# Substitutions in a nanobody against a phage cupin domain-containing protein

The target was a cupin domain-containing protein from an uncultured Caudovirales phage.

Target sequence: MKKYKLSESGDRGWFIGAFDRAVWKTDQFEVAYMFNPKGDISPKHLHKVAKELSLIVSGHVIANGEHFTAGEIFEVMPGEELYCEYLEDTVTVCVKTPSILNDKYYI

Starting nanobody, numbered sequentially along the chain: EVQLVESGGGLVQAGGSLGLSCSASGLDVEYNIMGWYRQAPGKQREFVARISYYGNTKYADTVKGRFTISRDNAKNTVYLQMNSLKPEDTAVYYCSSMLVPFDRYWGQGTLVTVSS

Structure prediction before any mutation:
């Protein structure tokens, strides 16, 4: 059994995926534990290939104008724009498939 | 192993300017929430500035408009430009990094002294 720390594995909390520092390196999907402090803003962006699911573990985010809190999930399809405003310190578990480097495009 | 090393501290007269640097190793400043905190003698460590992964900045009210946080991802370095310095800005300035709230790193600090 091996022990890892999130802060030392992957970048931006992506601990599974096609990243050199991933705990589980794979191109089939990527998984992250993410933190955004209150007041943070994710600029409008999209992914051309990957589908993304975001589970709110705690906090409060407005994603494309819709409010999400703990236990709620939003799904972003390939080519769909996403813009987020964080009303509270927010923890999210994100899953994307496939794991493709440089698939994120700011608009 | 994560290491944050501050530099650029020193003695400066009130109204002057000073630039601080924080060189990081063992993490990428681009992918972390980077920040500056300060601790004056006899006081608790207080927030000064932060820059998030998306580049969004936040400042303490006491420094807003005078201080600017920035980063250079190629040099893996975070900066604090301090303008219009006041004697009350005298403190040890600490660089911090945070990926998640339960895992934060600190530098050793650099002393800034602002004389009247």
């Amino acid at each position: 059994m091996k022990k890892y720390k999130l802060s030392e594995s992957g970048d931006r909390g992506w601990f599974i995926g096609a990243f050199d520092r991933a705990v589980w390196k794979t191109d089939q999907f990527e998984v992250a534990y993410m933190f955004n402090p209150k007041g943070d803003i994710s600029p409008k962006h999209l992914h051309k290939v990957a589908k993304e699911l975001s589970l709110i573990v705690s906090g409060h985010v407005i994603a494309n104008g819709e409010h999400f809190t703990a236990g709620e999930i939003f799904e972003v399809m390939p080519g769909e724009e996403l813009y987020c405003e964080y009303l509270e310190d927010t923890v999210t578990v994100c899953v994307k498939t496939p794991s493709i480097l440089n698939d994120k495009y700011y608009i | 192993e994560v290491q944050l090393v501050e530099s650029g501290g020193g003695l400066v007269q009130a109204g002057g300017s000073l630039g601080l640097s924080c060189s990081a190793s063992g993490l990428d400043v681009e992918y972390n929430i980077m920040g500056w905190y300060r601790q004056a003698p006899g006081k608790q460590r207080e927030f000064v500035a932060r820059i998030s992964y998306y580049g969004n900045t936040k400042y303490a009210d006491t420094v807003k408009g005078r201080f600017t946080i920035s980063r250079d991802n190629a040099k893996n370095t975070v900066y604090l430009q301090m303008n219009s310095l006041k004697p009350e800005d005298t403190a040890v300035y600490y660089c911090s990094s945070m990926l998640v709230p339960f895992d934060r790193y600190w530098g050793q600090g650099t002393l800034v002294t602002v004389s009247s």

All structures and changes in binding described here were computed, and none was measured.

## Val100Thr

Val100, in CDR3 of the starting nanobody, lay against target Tyr33. Threonine made no appreciable difference to predicted binding, and the starting design remained the incumbent. Thr100 kept the Tyr33 contact, probably because its branched shape closely resembles that of valine.

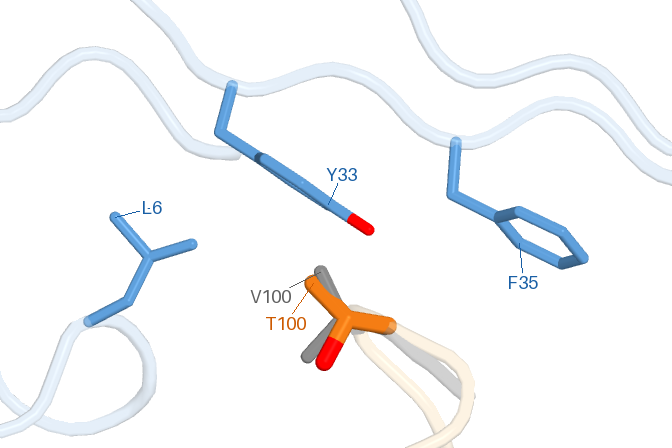
Val100Thr near target Leu6, Tyr33 and Phe35, with the old side chain in gray, the new one in orange and target residues in blue. The close-ups each come from a single predicted structure, whose polar contacts are dashed; the text goes by what most predictions agree on, which may be fewer bonds.

## Asp103Ala and Tyr105Trp

Asp103 and Tyr105 of CDR3 both hydrogen-bonded to Ser7, in a target helix. Together, the substitutions were predicted to boost binding, and the variant became the incumbent. Ala103 only grazed Ser7, while Trp105 rested against it. Nearby, Val100 gained contact with target Phe35, and Phe102 with target Leu6. Better nonpolar packing may have outweighed the lost hydrogen bonds, though neither substitution can be credited alone.

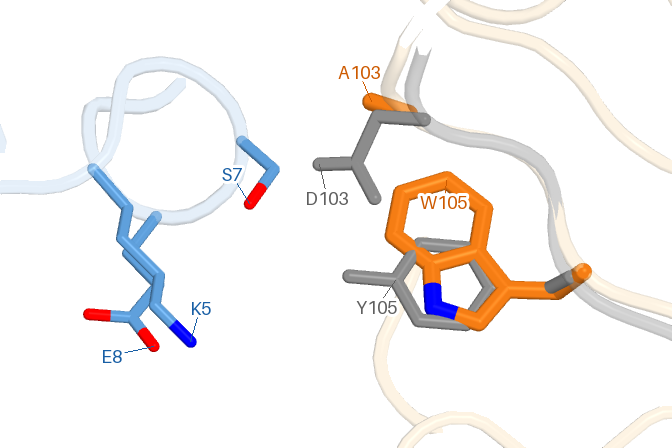
Asp103Ala and Tyr105Trp with target Lys5, Ser7 and Glu8.

## Leu99Asn and Val100Arg

In CDR3, Leu99 touched target Ser7 and Arg12, while Val100 met target Leu6, Tyr33 and Phe35. The variant was expected to be a much weaker binder and was discarded. Asn99 made no lasting contact, Arg100 reached only Phe35, and the binder's Pro101 shifted from Phe35 to Tyr33. Placing polar and charged groups against this largely hydrophobic surface probably disrupted the loop's fit.

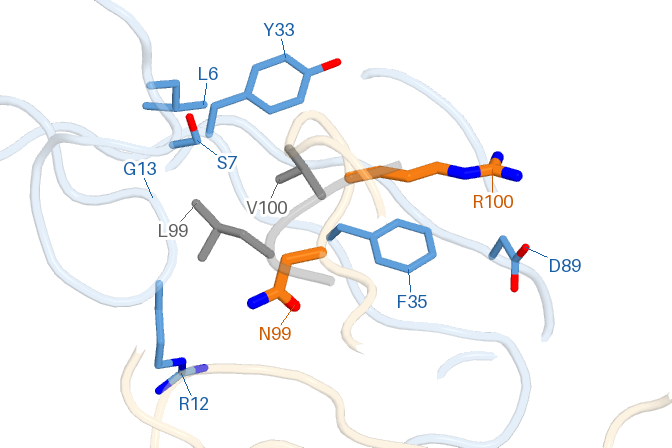
Leu99Asn and Val100Arg among target Leu6, Ser7, Arg12, Tyr33 and Phe35.

## Ser52Glu and Leu99Phe

Ser52 of CDR2 hydrogen-bonded to target Asp40, and Leu99 lay against target Ser7 and Arg12. This pair produced a large predicted loss, so the incumbent stood. The complex could not be modelled reliably, leaving no contacts to interpret. Repulsion between glutamate and Asp40, or crowding by phenylalanine, were both possible causes.

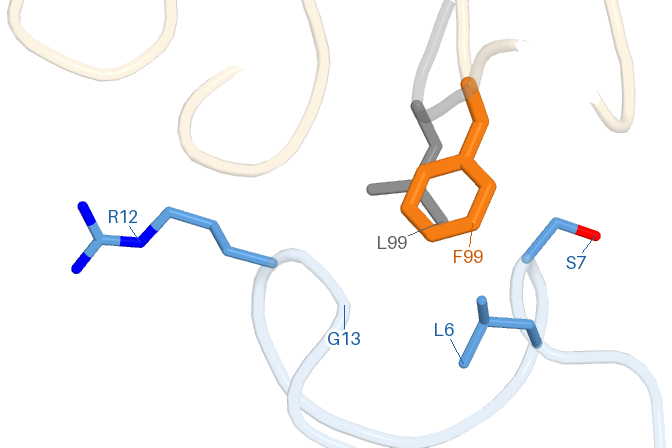
Leu99Phe beside target Leu6, Ser7, Arg12 and Gly13.

## Tyr54Trp

Tyr54 of CDR2 hydrogen-bonded to target Arg12 and covered the target stretch from Asp40 to Pro43. The tryptophan variant ranked level with the incumbent and was not adopted. Trp54 covered the same surface and also reached target Tyr86, but lost the hydrogen bond. Either the changes offset each other or neither mattered much.

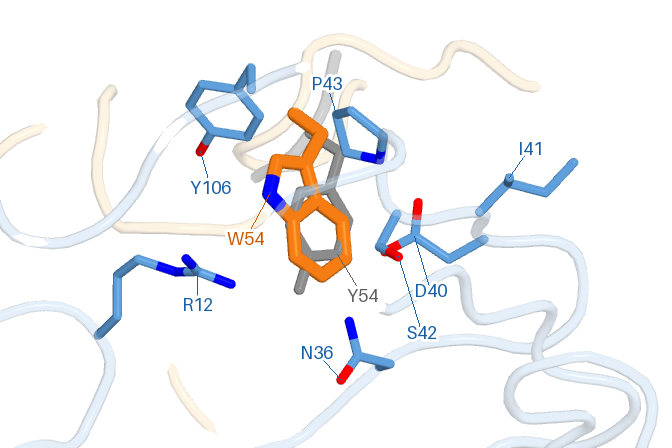
Tyr54Trp with target Arg12, Asp40, Ile41, Ser42 and Pro43.

## Met98Gln

Met98 of CDR3 rested on Phe35, in a target strand. Glutamine was predicted to diminish binding and was rejected. Gln98 still touched Phe35, and the binder's Pro101 gained target Tyr33, but Val100 lost target Phe35 and Phe102 lost target Leu6. A polar amide probably supported this hydrophobic cluster less well than methionine, despite their similar length.

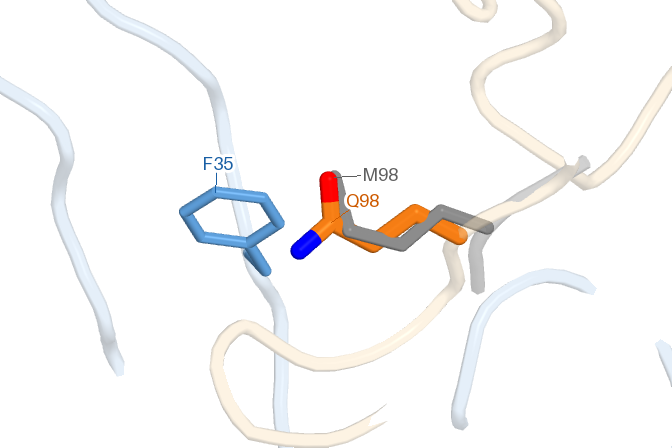
Met98Gln next to target Phe35.

## Arg50Gln and Phe102Leu

Arg50 of CDR2 lay along target Pro37 and hydrogen-bonded to the backbone of target Lys38, while Phe102 of CDR3 contacted target Leu6 and Tyr33. The predicted effect was strongly negative, and the incumbent was retained. Gln50 hardly reached Pro37, although the binder's Lys58 took over the bond to Lys38. Leu102 had no persistent contact. With the backbone bond replaced, loss of the aromatic packing seemed the likelier cause.

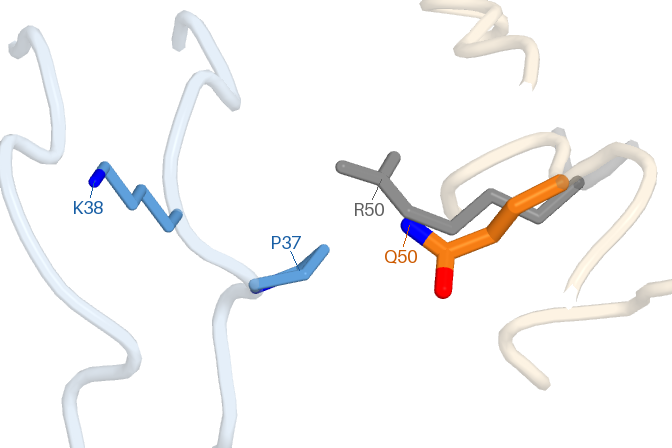
Arg50Gln beside target Pro37 and Lys38.

## Tyr54Arg and Pro101Ser

Tyr54 contacted target Arg12 and Asp40 through Pro43, and Pro101 of CDR3 sat against target Phe35. The variant ranked far lower and was dropped. Arg54 formed a salt bridge with target Asp40, hydrogen-bonded to target Asn36 and touched Ser42. The binder's Tyr53 also bonded to Asn36, but Ser101 disengaged from the target. The new polar contacts may have been unable to compensate for losing proline's packing and rigidity, although the substitutions were not separated.

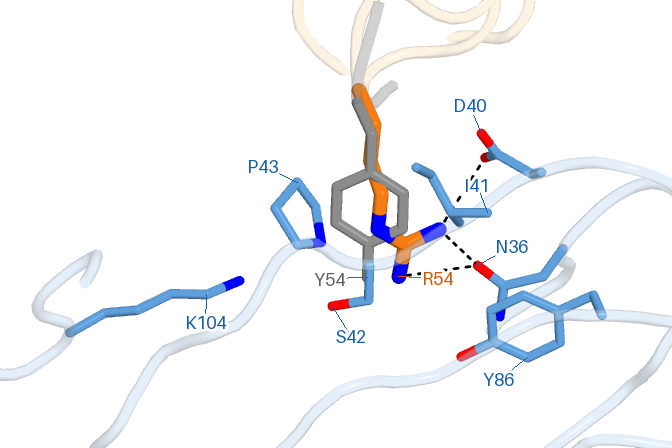
Tyr54Arg with target Asn36, Asp40, Ile41, Ser42 and Pro43.

## Phe102Tyr

Phe102 touched both Leu6 and Tyr33 of the target. Adding a hydroxyl gave a predicted loss, leaving the incumbent in place. Tyr102 kept Tyr33 but no longer met Leu6. The site appeared to favor a wholly nonpolar ring, perhaps because the hydroxyl lacked room or a bonding partner.

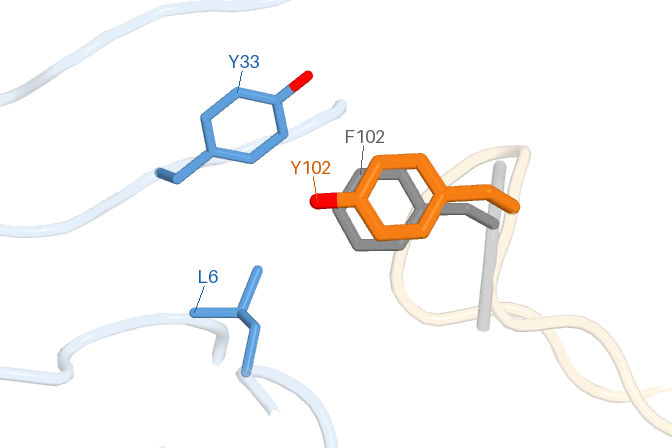
Phe102Tyr with target Leu6 and Tyr33.

## Tyr31Phe and Arg50Gln

Tyr31 of CDR1 lay against Asp11 and Arg12 in a target loop, and Arg50 engaged target Pro37 and Lys38. Predicted binding was essentially unchanged, and the variant was not taken forward. Phe31 preserved the ring contacts, Gln50 only brushed Pro37, and the salt bridge from binder Asp28 to target Arg21 disappeared. Tolerance of Gln50 here pointed further to Phe102Leu as the source of the earlier loss.

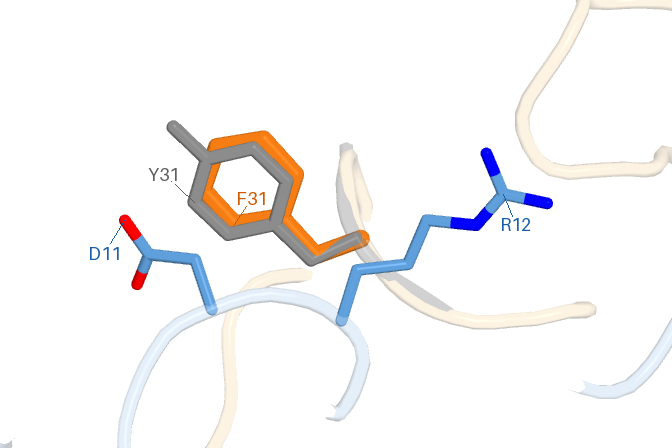
Tyr31Phe beside target Asp11 and Arg12.

## Asn56Ser

Asn56 of CDR2 hydrogen-bonded to target Asp40 and to the backbone of target Ile41. With serine, the nanobody was expected to be a weaker binder, so asparagine stayed. Ser56 retained only the Asp40 bond. Its short side chain probably could not reach the edge of the target strand as the amide had.

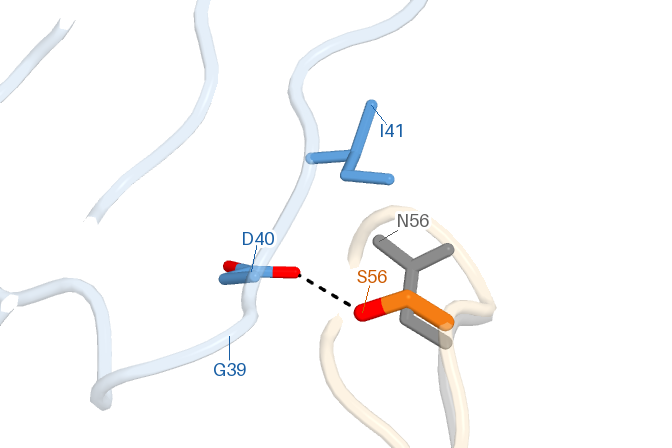
Asn56Ser with target Gly39, Asp40 and Ile41.

## Ser52Asn

Ser52 offered its hydroxyl to target Asp40. The predicted effect of asparagine was negative, and the incumbent held. Asn52 still bonded to Asp40, but the binder's Asn56 no longer did. Binder Tyr54 also lost its packing against target Arg12, and the Asp28 salt bridge to target Arg21 broke. The larger side chain seemed to displace its neighbors.

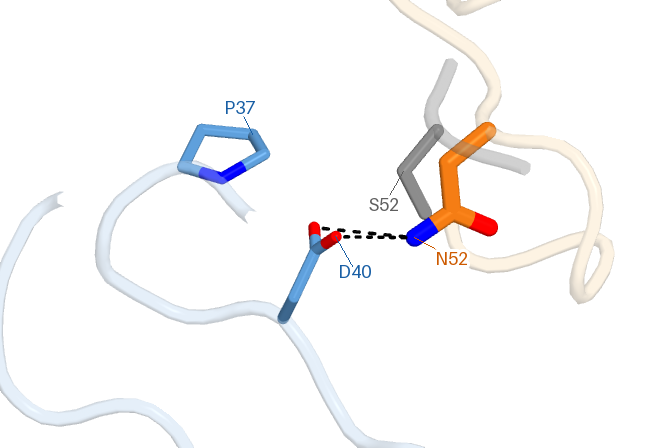
Ser52Asn near target Pro37 and Asp40.

## Leu99Phe and Pro101Ile

Leu99 met target Ser7 and Arg12, and Pro101 met target Phe35. These substitutions were predicted to diminish binding sharply and were not kept. Both new residues preserved the old contacts, and Phe99 added target Leu6, which the binder's Phe102 lost. The contacts did little to explain so large a drop. Extra bulk or removal of the proline may have strained the loop.

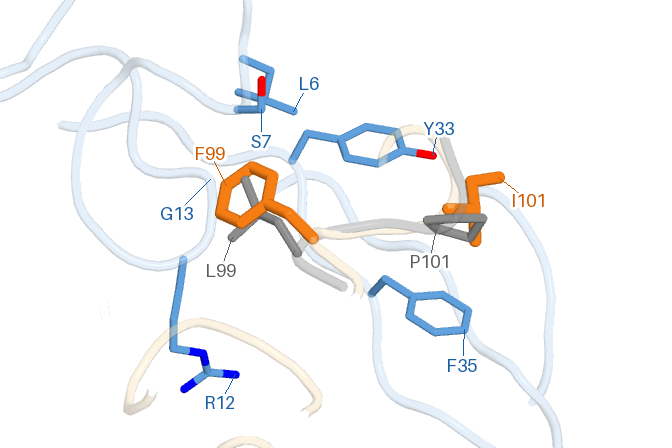
Leu99Phe and Pro101Ile among target Leu6, Ser7, Arg12, Tyr33 and Phe35.

## Leu99Ala

Leu99, lying against target Ser7 and Arg12, was next shortened to alanine on its own. A large predicted loss followed, and leucine was retained. Ala99 lost both partners and made only glancing contact with target Phe35. The binder's Val100 left Phe35, while Pro101 gained target Tyr33. Leucine probably filled a space that helped seat the whole CDR3 loop.

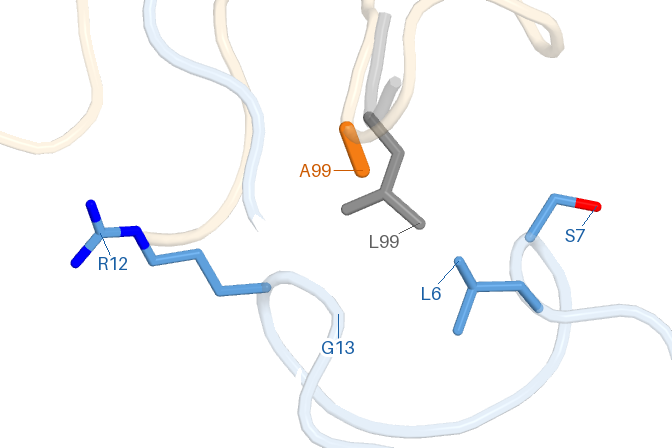
Leu99Ala beside target Leu6, Ser7, Arg12 and Gly13.

## Tyr31His

The ring of Tyr31 rested on target Asp11 and Arg12. The histidine variant ranked about equal and did not replace the incumbent. His31 kept both contacts and added a hydrogen bond to Asp11, while binder Asp28 again lost its salt bridge to target Arg21. As with phenylalanine, a flat ring appeared sufficient.

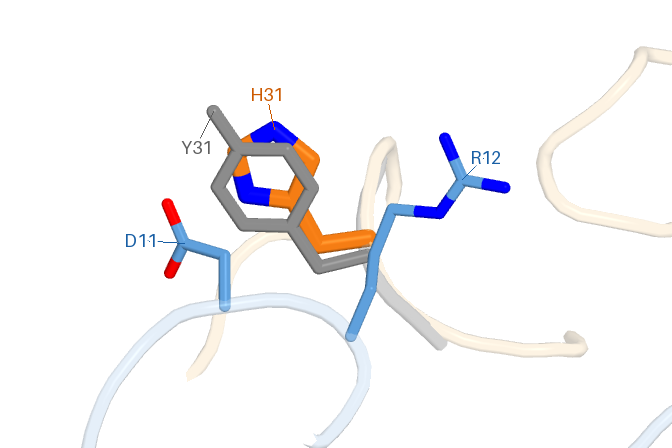
Tyr31His with target Asp11 and Arg12.

## Tyr54Asp

Tyr54 spanned target Asp40 through Pro43 and hydrogen-bonded to target Arg12. Aspartate gave a predicted gain, and this variant became the incumbent. Asp54 kept contact with Pro43 and formed a hydrogen bond to target Tyr106. Binder Ser52 settled against target Pro37, and Asn56 exchanged its hydrogen bond to target Asp40 for packing. The new bond and the adjusted fit of CDR2 may have been worth more than the ring's broad coverage.

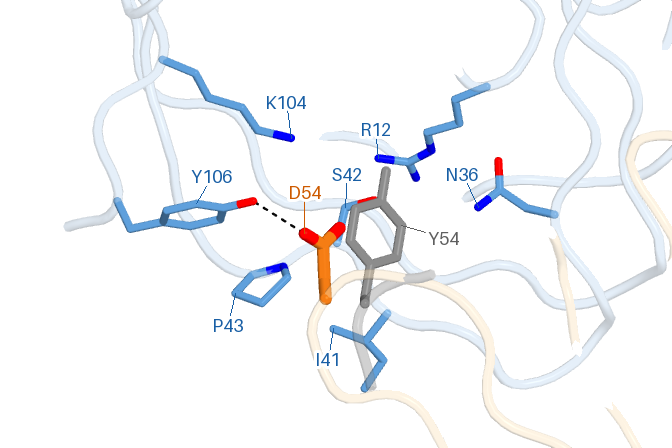
Tyr54Asp with target Arg12, Ser42, Pro43, Lys104 and Tyr106.

## Pro101Ala

Pro101 lay against the ring of target Phe35. The alanine variant was expected to be a far weaker binder and was set aside. No dependable binding geometry emerged, so its contacts could not be assessed. This single substitution suggested that proline's shape or backbone constraint was important, consistent with the losses in the variants containing Ser101 and Ile101.

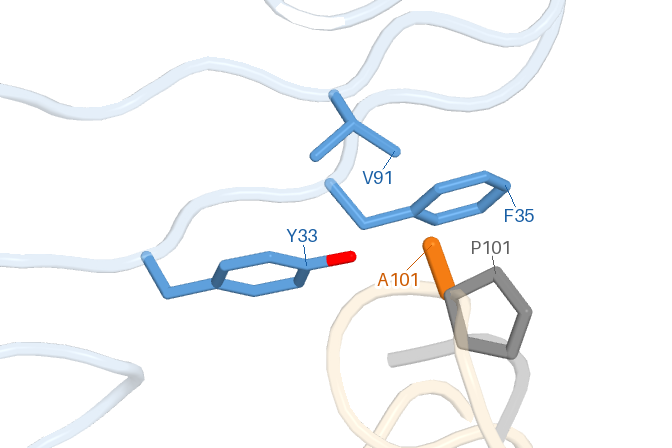
Pro101Ala near target Tyr33, Phe35 and Val91.

## Asp28Thr and Asp54Tyr

Asp28 of CDR1 formed a salt bridge with target Arg21, while Asp54 touched target Pro43 and bonded to target Tyr106. The predicted effect was neutral, and the incumbent was kept. Thr28 made no stable contact. Tyr54 recovered its bond to target Arg12 and its coverage of Asp40 through Pro43, and binder Ser52 and Asn56 returned to their earlier contacts. Either Thr28 offset the reversion or the advantage of Asp54 was limited; the contacts did not settle which.

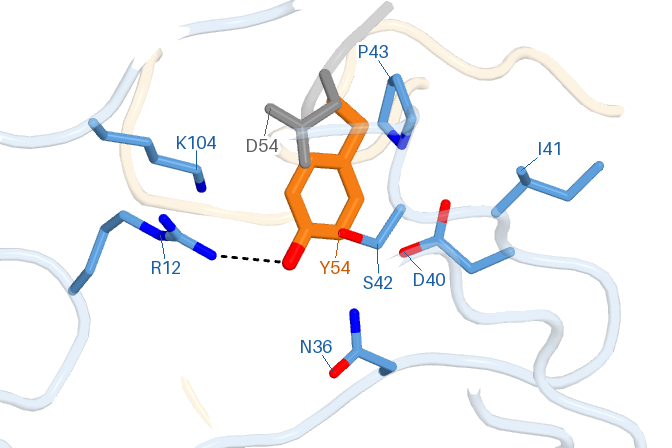
Asp54Tyr with target Arg12, Asp40, Ile41, Ser42 and Pro43.

## Final design and target preferences

The best design carried Tyr54Asp, Asp103Ala and Tyr105Trp. It ranked far higher than the starting nanobody in predicted binding, and its interface was modelled with confidence.

Final sequence: EVQLVESGGGLVQAGGSLGLSCSASGLDVEYNIMGWYRQAPGKQREFVARISYDGNTKYADTVKGRFTISRDNAKNTVYLQMNSLKPEDTAVYYCSSMLVPFARWWGQGTLVTVSS

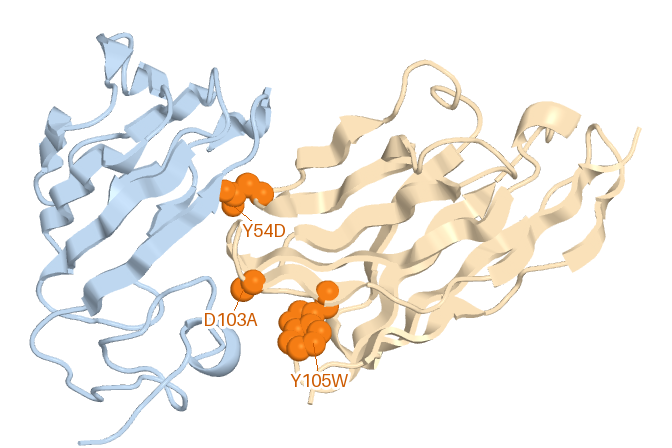
The final complex, with the target in pale blue, the binder in pale orange and side chains that differ from the start as orange spheres.

The predictions favored a closely fitted, nonpolar CDR3 against target Leu6, Ser7, Arg12, Tyr33 and Phe35. Binder Leu99 and Pro101 were especially sensitive: every variant altering either lost heavily, including each single alanine substitution. Methionine was preferred to glutamine at 98, and phenylalanine to tyrosine at 102. A small branched residue suited 100, where threonine matched valine in the starting design. Ala103 and Trp105 were favored as a pair, although neither was among the final design's main contacts.

Around target Asp40 and Ile41, the predictions favored well-placed polar groups in CDR2: a small serine at 52 and an asparagine at 56 long enough to reach the target backbone. Position 54 accepted tyrosine or tryptophan, but aspartate, bonding to target Tyr106, ranked higher in the direct comparison with tyrosine. Position 31 accepted each ring tried, while the contacts of binder Asp28 and Arg50 appeared less critical.

The changes to avoid, according to these predictions, were resizing Leu99, removing Pro101, adding polarity at 98 or 102, enlarging Ser52 and shortening Asn56. Extra hydrogen bonds or salt bridges did not by themselves ensure a predicted gain, particularly when CDR3 packing was lost.